A minibinder for a carboxypeptidase regulatory-like domain-containing protein

The target was a carboxypeptidase regulatory-like domain-containing protein from Gimesia.

Target sequence: MMKSIIYFLAMGALLLTGCGSGAEKLPELSDATGTILLDGKPLAGAQVSFEPQITNSVKAKASFGSTDEQGKFKLRYNATTDGVIPGKQIVRVSKLSGTNEEPGEEILPDKYNTQSTLTAEVTKEGPNDFTFDLKSK

Starting minibinder sequence: SEEYEKRLKREVAKLELRAKFQAQQILAEEGEDTNENIVVKIDPETGDVSVYPAGQPPKGKPKNPKARKKIRKLRKRLRKALRKAKRRLQ

Folding the sequences together gives this model.
């Protein structure tokens, strides 16, 4: 079922018919990887988002990843497609205490998530590999 | 007070971001993958929670029954977390 609402524009009038266009509308994507450290140590199990900051257009879709035991992440555009829309990104990092079933509180300062000041530049050519050394204070 | 409202807004933003990550994962795992950002909105006065792909009506539901169930559970957890946050801020 087509859910694309950009739809709607051209897509809105024509796309109310749902001609398979959502799955066929992948933008150009670039691979992006990186490492999250907290006070110099790898931060495992963190959630990372790269939010493209595209001017003069509708806000582009974010890409997401999570960190492994070495604090490394790889960004995915959706469940089947790796990559990030190239350009300037706002980066957000979140780590909750507790478990998935019993999540606790956010352990990172707001300046890394809801009030993020982290940025990155993703280029079409790459390589796009970033390190963010976060401070717990 | 204005200080209470400011603090509550910050707590709501934290809950919304947390839920955005969780909803993205739920929808992807259950085959409701999308090329749109996931929007999470929490109304702090009513406790209403909406989770939907951008550009769709806020009250839309996933087509997959498992995804609908997991999103419903997520909304319930968020309402509980909101009530807990309000008690802490008093």
């Amino acid at each position: 079922m087509m859910k694309s609402i950009i739809y709607f524009l051209a897509m809105g009038a024509l796309l109310l018919t749902g001609c398979g266009s959502g799955a066929e509308k992948l933008p150009e994507l670039s691979d992006a990887t990186g490492t999250i450290l907290l006070d110099g140590k790898p931060l495992a199990g963190a959630q990372v988002s790269f939010e493209p900051q595209i001017t003069n257009s509708v806000k582009a879709k974010a890409s997401f990843g999570s960190t492994d035991e070495q604090g490394k992440f790889k960004l995915r555009y959706n469940a089947t497609t790796d990559g990030v829309i190239p350009g300037k990104q706002i980066v957000r990092v979140s780590k909750l205490s507790g478990t998935n079933e019993e999540p606790g509180e956010e352990i990172l300062p707001d300046k890394y998530n809801t009030q993020s000041t982290l940025t990155a530049e993703v280029t079409k050519e790459g390589p796009n590999d970033f390190t963010f050394d976060l401070k717990s204070k | 007070s204005e200080e209470y409202e400011k603090r509550l807004k910050r707590e709501v933003a934290k809950l919304e971001l947390r839920a955005k990550f969780q909803a993205q994962q739920i929808l992807a795992e259950e085959g409701e993958d999308t090329n749109e950002n996931i929007v999470v909105k929490i109304d702090p006065e009513t406790g209403d929670v909406s989770v939907y792909p951008a550009g769709q009506p806020p009250k839309g539901k996933p087509k997959n029954p498992k995804a609908r169930k997991k999103i419903r559970k997520l909304r319930k957890r968020l309402r509980k977390a909101l009530r807990k946050a309000k008690r802490r801020l008093q």

All structures and changes in binding described here were predicted by computation rather than measured.

In the first round, N37W left the binder's predicted hold on the target far looser than in the starting design. Asn37, in a binder loop, had hydrogen-bonded to the backbone of target Ala60 and Ala62 and rested against Lys61. Tryptophan lay against target Ala62 and Phe64 without those bonds, and the binder shifted. The bulky ring probably could not fit where the small amide had approached the backbone.

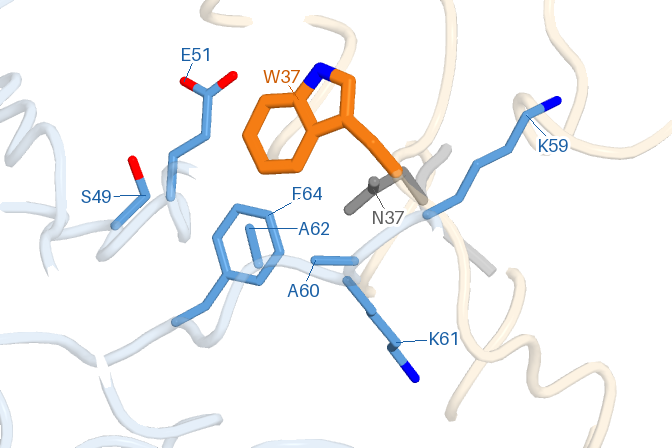
N37W is shown with the old side chain in gray, the new one in orange, and target residues, including Ala60, Lys61, Ala62 and Phe64, in blue. These views use one predicted model apiece and draw its polar contacts as dashes; the text goes by what most predictions agree on, which may be fewer bonds.

What N35V did to predicted binding in round two was reduce it. Asn35, in the same loop, had leaned on target Tyr77 and hydrogen-bonded to Asn78. Valine, whose side chain cannot form such a bond, gave up both contacts and met target Glu24, presumably a poor partner for a hydrocarbon.

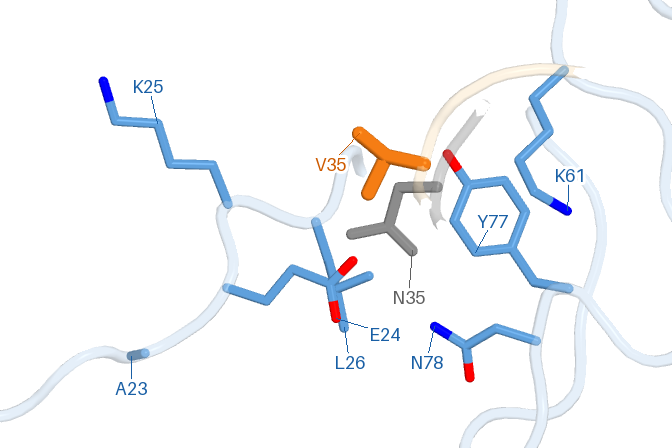
N35V is shown with target Glu24, Lys61, Tyr77 and Asn78.

Carrying F21E, N37L and Q56L in round three, the binder was severely impaired in predicted binding. Phe21, on its first helix, had lain across target Gln47, Val48, Ser49, Phe64 and Ser94, while the binder's loop residue Gln56 had no stable partner. The variant could not be placed reliably, so its contacts were unknown. Putting a charge in the ring's place and losing the Asn37 amide were both plausible costs, but could not be separated.

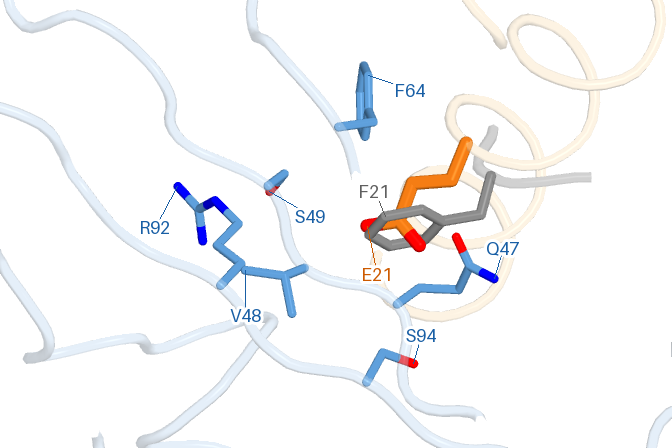
F21E is shown with target Gln47, Val48, Ser49, Phe64, Arg92 and Ser94.

Round four brought A28M, which helped predicted binding. Ala28, on the first helix, had reached only target Ala79. Methionine kept that contact and extended to Phe64, Arg76 and Asn78, suggesting that its long, flexible side chain covered surface a methyl group had left bare. Among other adjustments, binder Phe21 met target Arg92, binder Lys20 met Phe64, and binder Asp33 traded packing against Ala79 for a hydrogen bond to the Thr80 backbone. This variant became the running best.

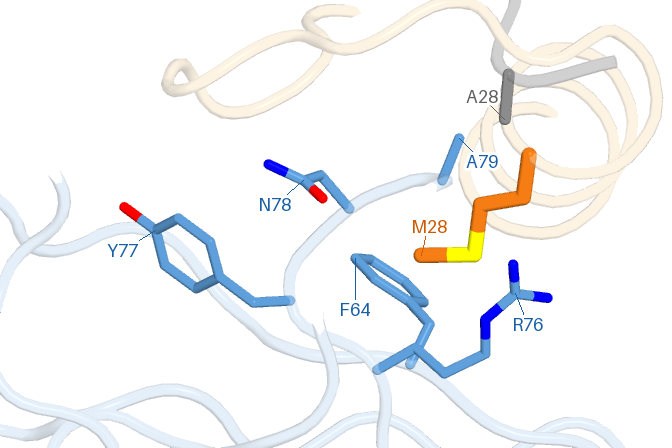
A28M is shown with target Phe64, Arg76, Tyr77, Asn78 and Ala79.

In round five, K14M, L17F and R18N, all on the first helix, left the modelled hold far looser than that of the running best. Met14 lay against target Glu106, Asn113 and Thr114 but lacked the salt bridge from lysine to Asp110. Phe17 kept leucine's target partners, Arg92, Asn113 and Thr114, and Asn18 stayed on target Leu96 while adding a hydrogen bond to Ser94. The lost charge pair may have outweighed the new contacts, although no change was tested alone.

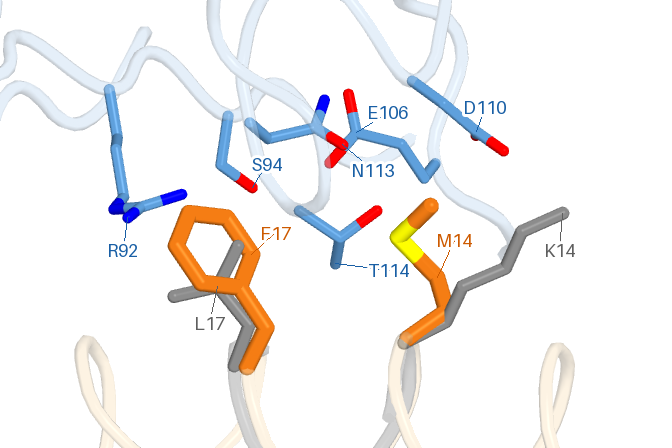
L17F and K14M are shown with target Arg92, Glu106, Asp110, Asn113 and Thr114.

The effect of T34I in round six was to improve predicted binding. Threonine at this loop position had only grazed target Lys61 and Asn78, and isoleucine brushed the same pair and Tyr77. Binder Lys20 also eased away from target Phe64. These contacts did not explain the gain. T34I was carried forward with A28M.

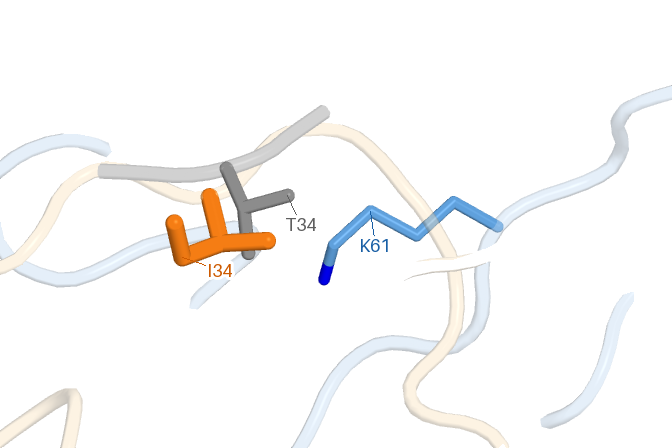
T34I is shown with target Lys61.

With K14R in round seven, the binder was essentially unchanged in predicted binding. Arginine reproduced both the salt bridge to target Asp110 and the contact with Thr114, so either long, positively charged side chain appeared to serve. The running best kept Lys14.

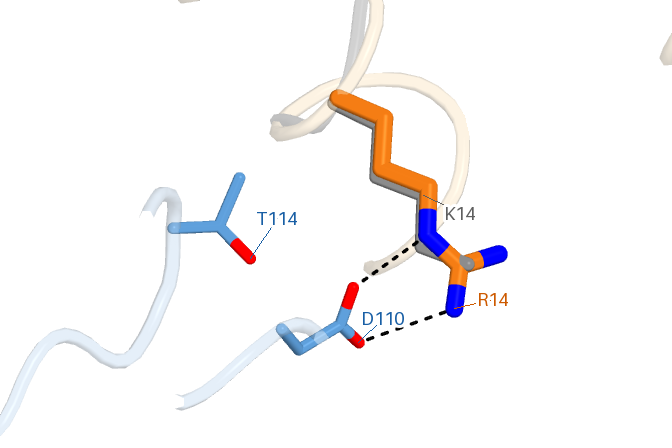
K14R is shown with target Asp110 and Thr114.

Round eight turned to E32D, which made no appreciable difference to predicted binding and was not kept. Both acids at this loop position merely skimmed target Ala79, so shortening the side chain probably had little to disturb.

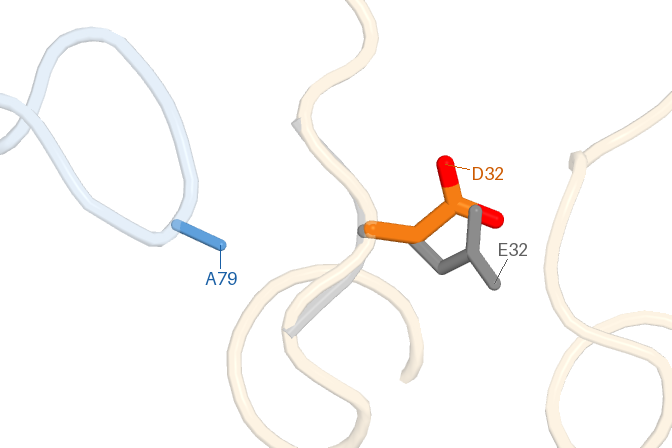
E32D is shown with target Ala79.

In round nine, L17M, Q24K and E36M left the predicted hold much weaker. On the first helix, Leu17 had fitted against target Arg92, Asn113 and Thr114, and Gln24 against target Phe64. In the loop, Glu36 had sat near the like charge of target Glu24. No dependable arrangement of the new complex emerged. Any relief of repulsion was apparently outweighed, perhaps by disturbed packing along the helix, but no single change could be blamed.

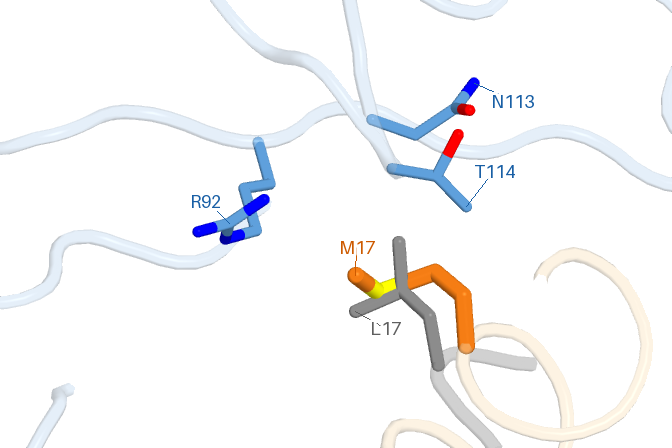
L17M is shown with target Arg92, Asn113 and Thr114.

What G60A did to computed binding in round ten was essentially nothing. Neither glycine nor alanine at this binder loop position had a lasting contact with the target, leaving the added methyl group no evident role. Glycine stayed.

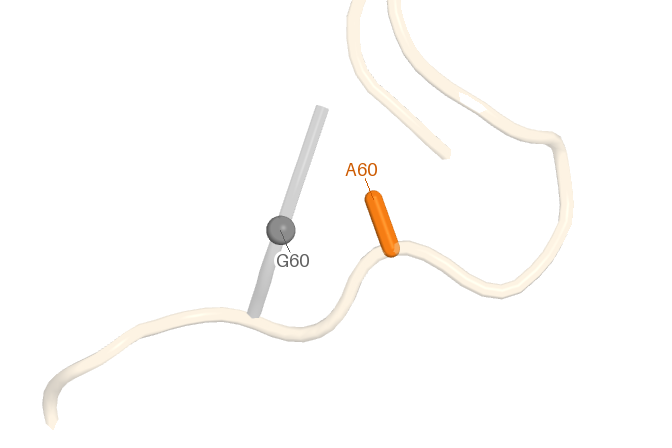
G60A is shown with no target residue close enough to be drawn.

Carrying I34V in round eleven, the binder about matched the running best in predicted binding. Valine brushed target Lys61, Tyr77 and Asn78 just as isoleucine had. Both are branched and nonpolar, and the extra carbon of isoleucine seemed to matter little. Ile34 was retained.

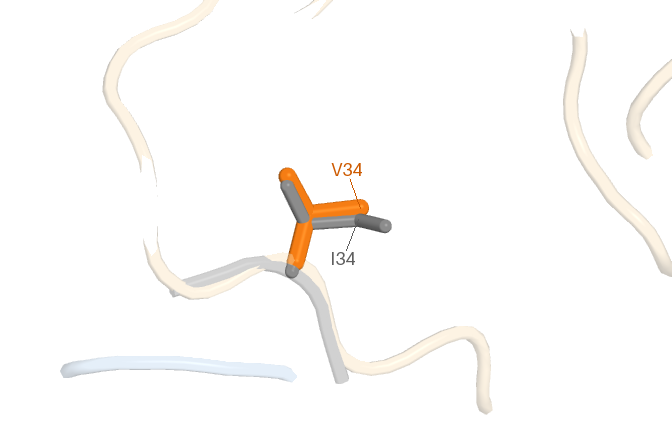
I34V is shown with no target residue near enough to appear.

Round twelve combined A13E, K14R and P62F, and together they helped predicted binding. On the first helix, Glu13 lightly touched target Thr114 and Gln115, where alanine had grazed only Thr114, and Arg14 preserved the contacts with target Asp110 and Thr114. Binder loop position 62 had no consistent partner as proline or phenylalanine. K14R alone had been neutral, which pointed to the other changes or to the combination, but the contacts offered no clear cause. All three entered the running best.

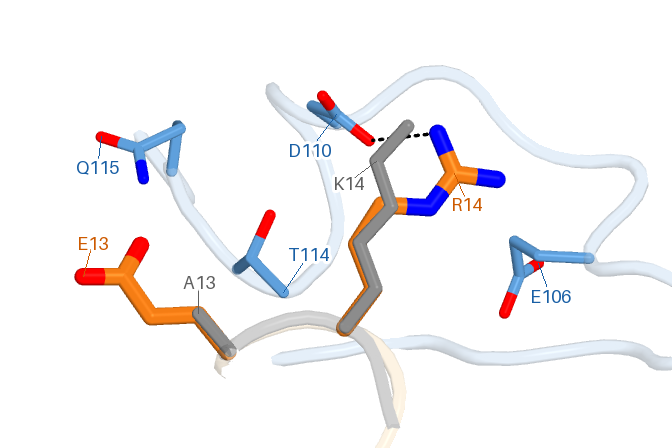
K14R and A13E are shown with target Glu106, Asp110, Thr114 and Gln115.

In round thirteen, N37E left the predicted hold about as it was. Glutamate kept a hydrogen bond to the backbone of target Ala62, but lost asparagine's bond to Ala60 and its contact with Lys61. Set beside the tryptophan result, this suggested that a slender polar residue retaining part of the backbone bonding could suffice. Asn37 remained.

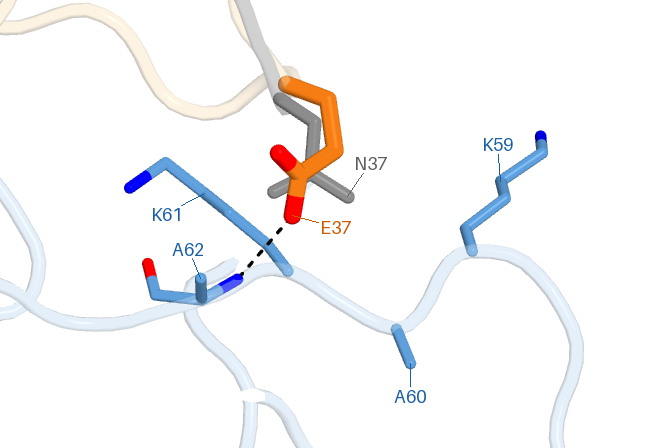
N37E is shown with target Lys59, Ala60, Lys61 and Ala62.

The effect of E36H on predicted binding in round fourteen was negligible. Glu36 by then only skimmed target Lys61, whereas histidine hydrogen-bonded to target Glu24. A polar bond at the edge of an interface competes with water, which may be why it brought no benefit. The change was not adopted.

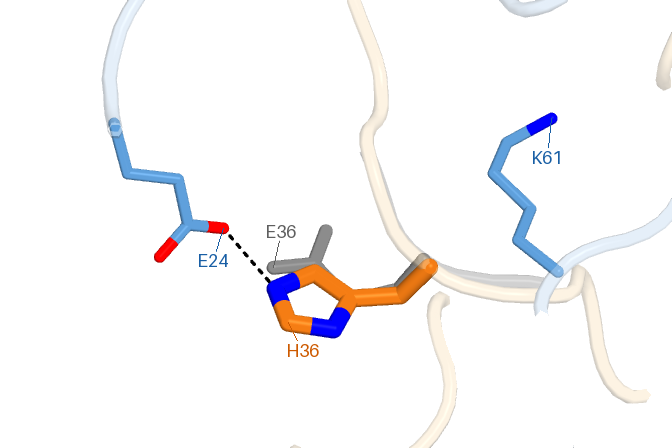
E36H is shown with target Glu24 and Lys61.

Bearing M28R, D33E and E36Q in round fifteen, the binder was impaired in predicted binding. Met28 had nestled against target Arg76, Asn78 and Ala79, while arginine made only glancing contact with Ser66, Ala79 and the similarly charged Arg76. Glu33 hydrogen-bonded to target Asn78 and Thr80, but lost aspartate's bonds to the backbone of Ala79 and Thr80 and approached the negative Glu24. Gln36 still grazed target Lys61, and binder Asn35 slipped off target Tyr77. Poorer packing, lost backbone bonds and repulsion could each have contributed.

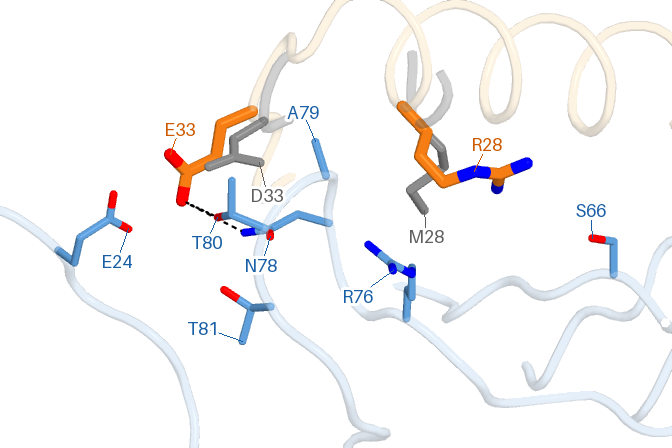
D33E and M28R are shown with target Glu24, Ser66, Arg76, Asn78, Ala79 and Thr80.

Round sixteen concerned F21L, which hurt predicted binding. Leucine kept target Gln47 and Phe64 but no longer reached Val48, Ser49, Arg92 or Ser94. Because this change came alone, it indicated that being nonpolar was not enough at this position. The patch seemed to need the breadth of the aromatic ring.

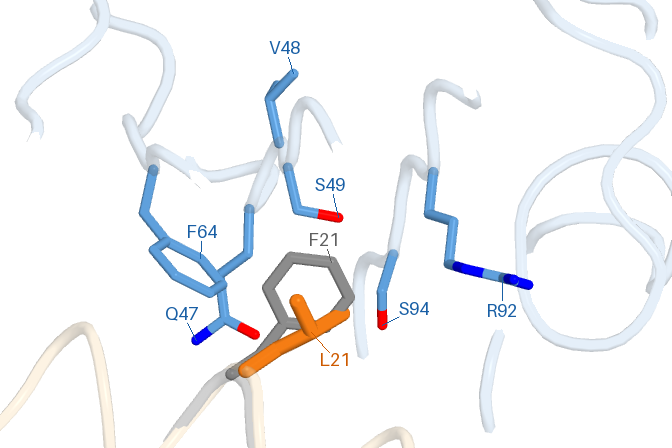
F21L is shown with target Gln47, Val48, Ser49, Phe64, Arg92 and Ser94.

In round seventeen, K20T left the modelled hold much as before. Threonine, on the first helix, settled against target Phe64, which lysine had only brushed. Binder Phe21 and Gln24 already touched that ring, so further contact perhaps added little. Lys20 was kept.

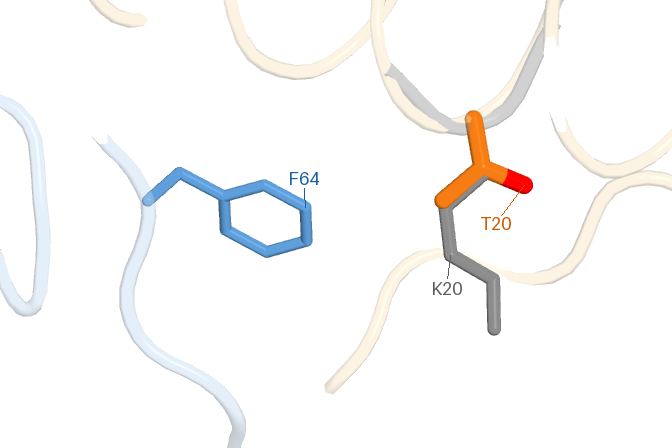
K20T is shown with target Phe64.

What E32M, D33K and N37L did in round eighteen was weaken predicted binding. Met32 grazed target Ala79 as glutamate had. Lys33 lost aspartate's hydrogen bonds to target Ala79 and Thr80 and was left skimming Asn78 and Thr80. Leu37 lost the bonds to target Ala60 and Ala62 and scarcely reached Lys61. Removing polar anchors from two parts of the loop was the likely cause, though their shares were unresolved.

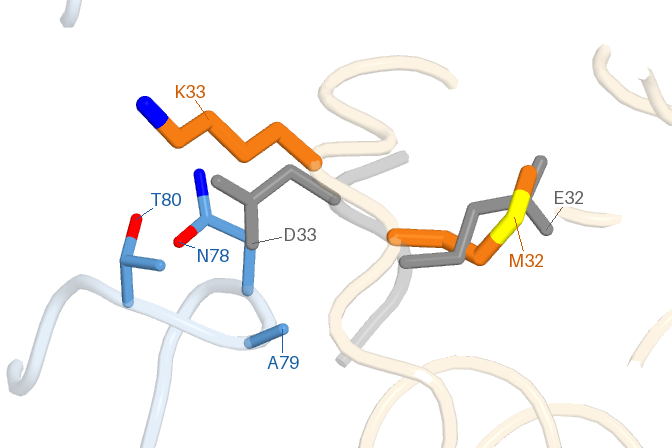
D33K and E32M are shown with target Asn78, Ala79 and Thr80.

Carrying R88E in round nineteen, the binder was effectively unchanged in predicted binding. Arg88, on the second helix, had formed a salt bridge with target Glu105 in the starting design, but had no persistent contact in the running best. Glutamate found none either, which probably explained why reversing the charge was tolerated. Arg88 stayed.

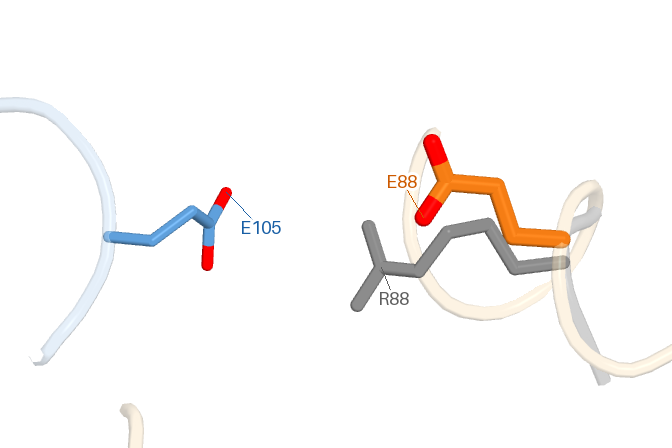
R88E is shown with target Glu105.

The best design overall came from round twelve and carried A13E, K14R, A28M, T34I and P62F. It was predicted to bind far better than the starting design, and its interface was modelled with confidence.

Final sequence: SEEYEKRLKREVERLELRAKFQAQQILMEEGEDINENIVVKIDPETGDVSVYPAGQPPKGKFKNPKARKKIRKLRKRLRKALRKAKRRLQ

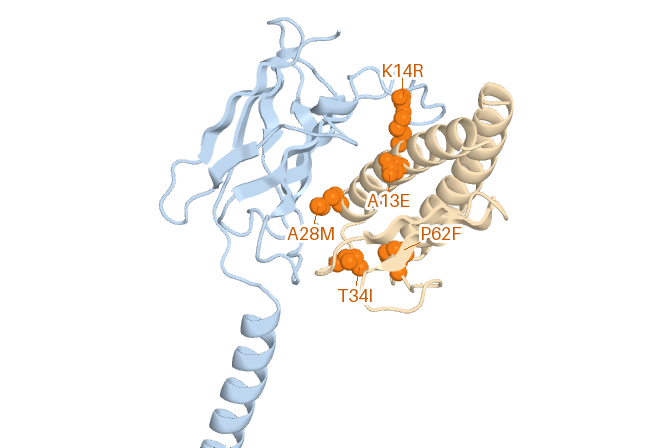
The whole final complex is shown with the target in pale blue, the binder in pale orange, and the side chains that differ from the start as orange spheres.

Taken together, the predictions favored a binder that engaged this target through its first helix and the following loop. On the helix, they favored a broad aromatic ring at position 21, spanning the target patch around Val48, Phe64 and Ser94, and a long nonpolar side chain such as methionine at 28, against target Arg76, Asn78 and Ala79. The best design also kept positive charges at 10 and 14 paired with target Asp110, with lysine or arginine serving equally at 14. Binder Leu17, Arg18 and Gln24 supplied further packing, although their individual importance was not isolated.

In the loop, the predictions favored polar residues able to hydrogen-bond: Asp33 to target Ala79 and Thr80, Asn35 to target Asn78, and asparagine or glutamate at 37 to the backbone of target Ala62. Isoleucine or valine suited position 34, for no evident structural reason. The changes to avoid, judged singly, were leucine at 21, valine at 35 and especially tryptophan at 37. Combined changes cautioned, less conclusively, against placing a charge at 21 or 28, removing the charge at 14, or replacing Asp33.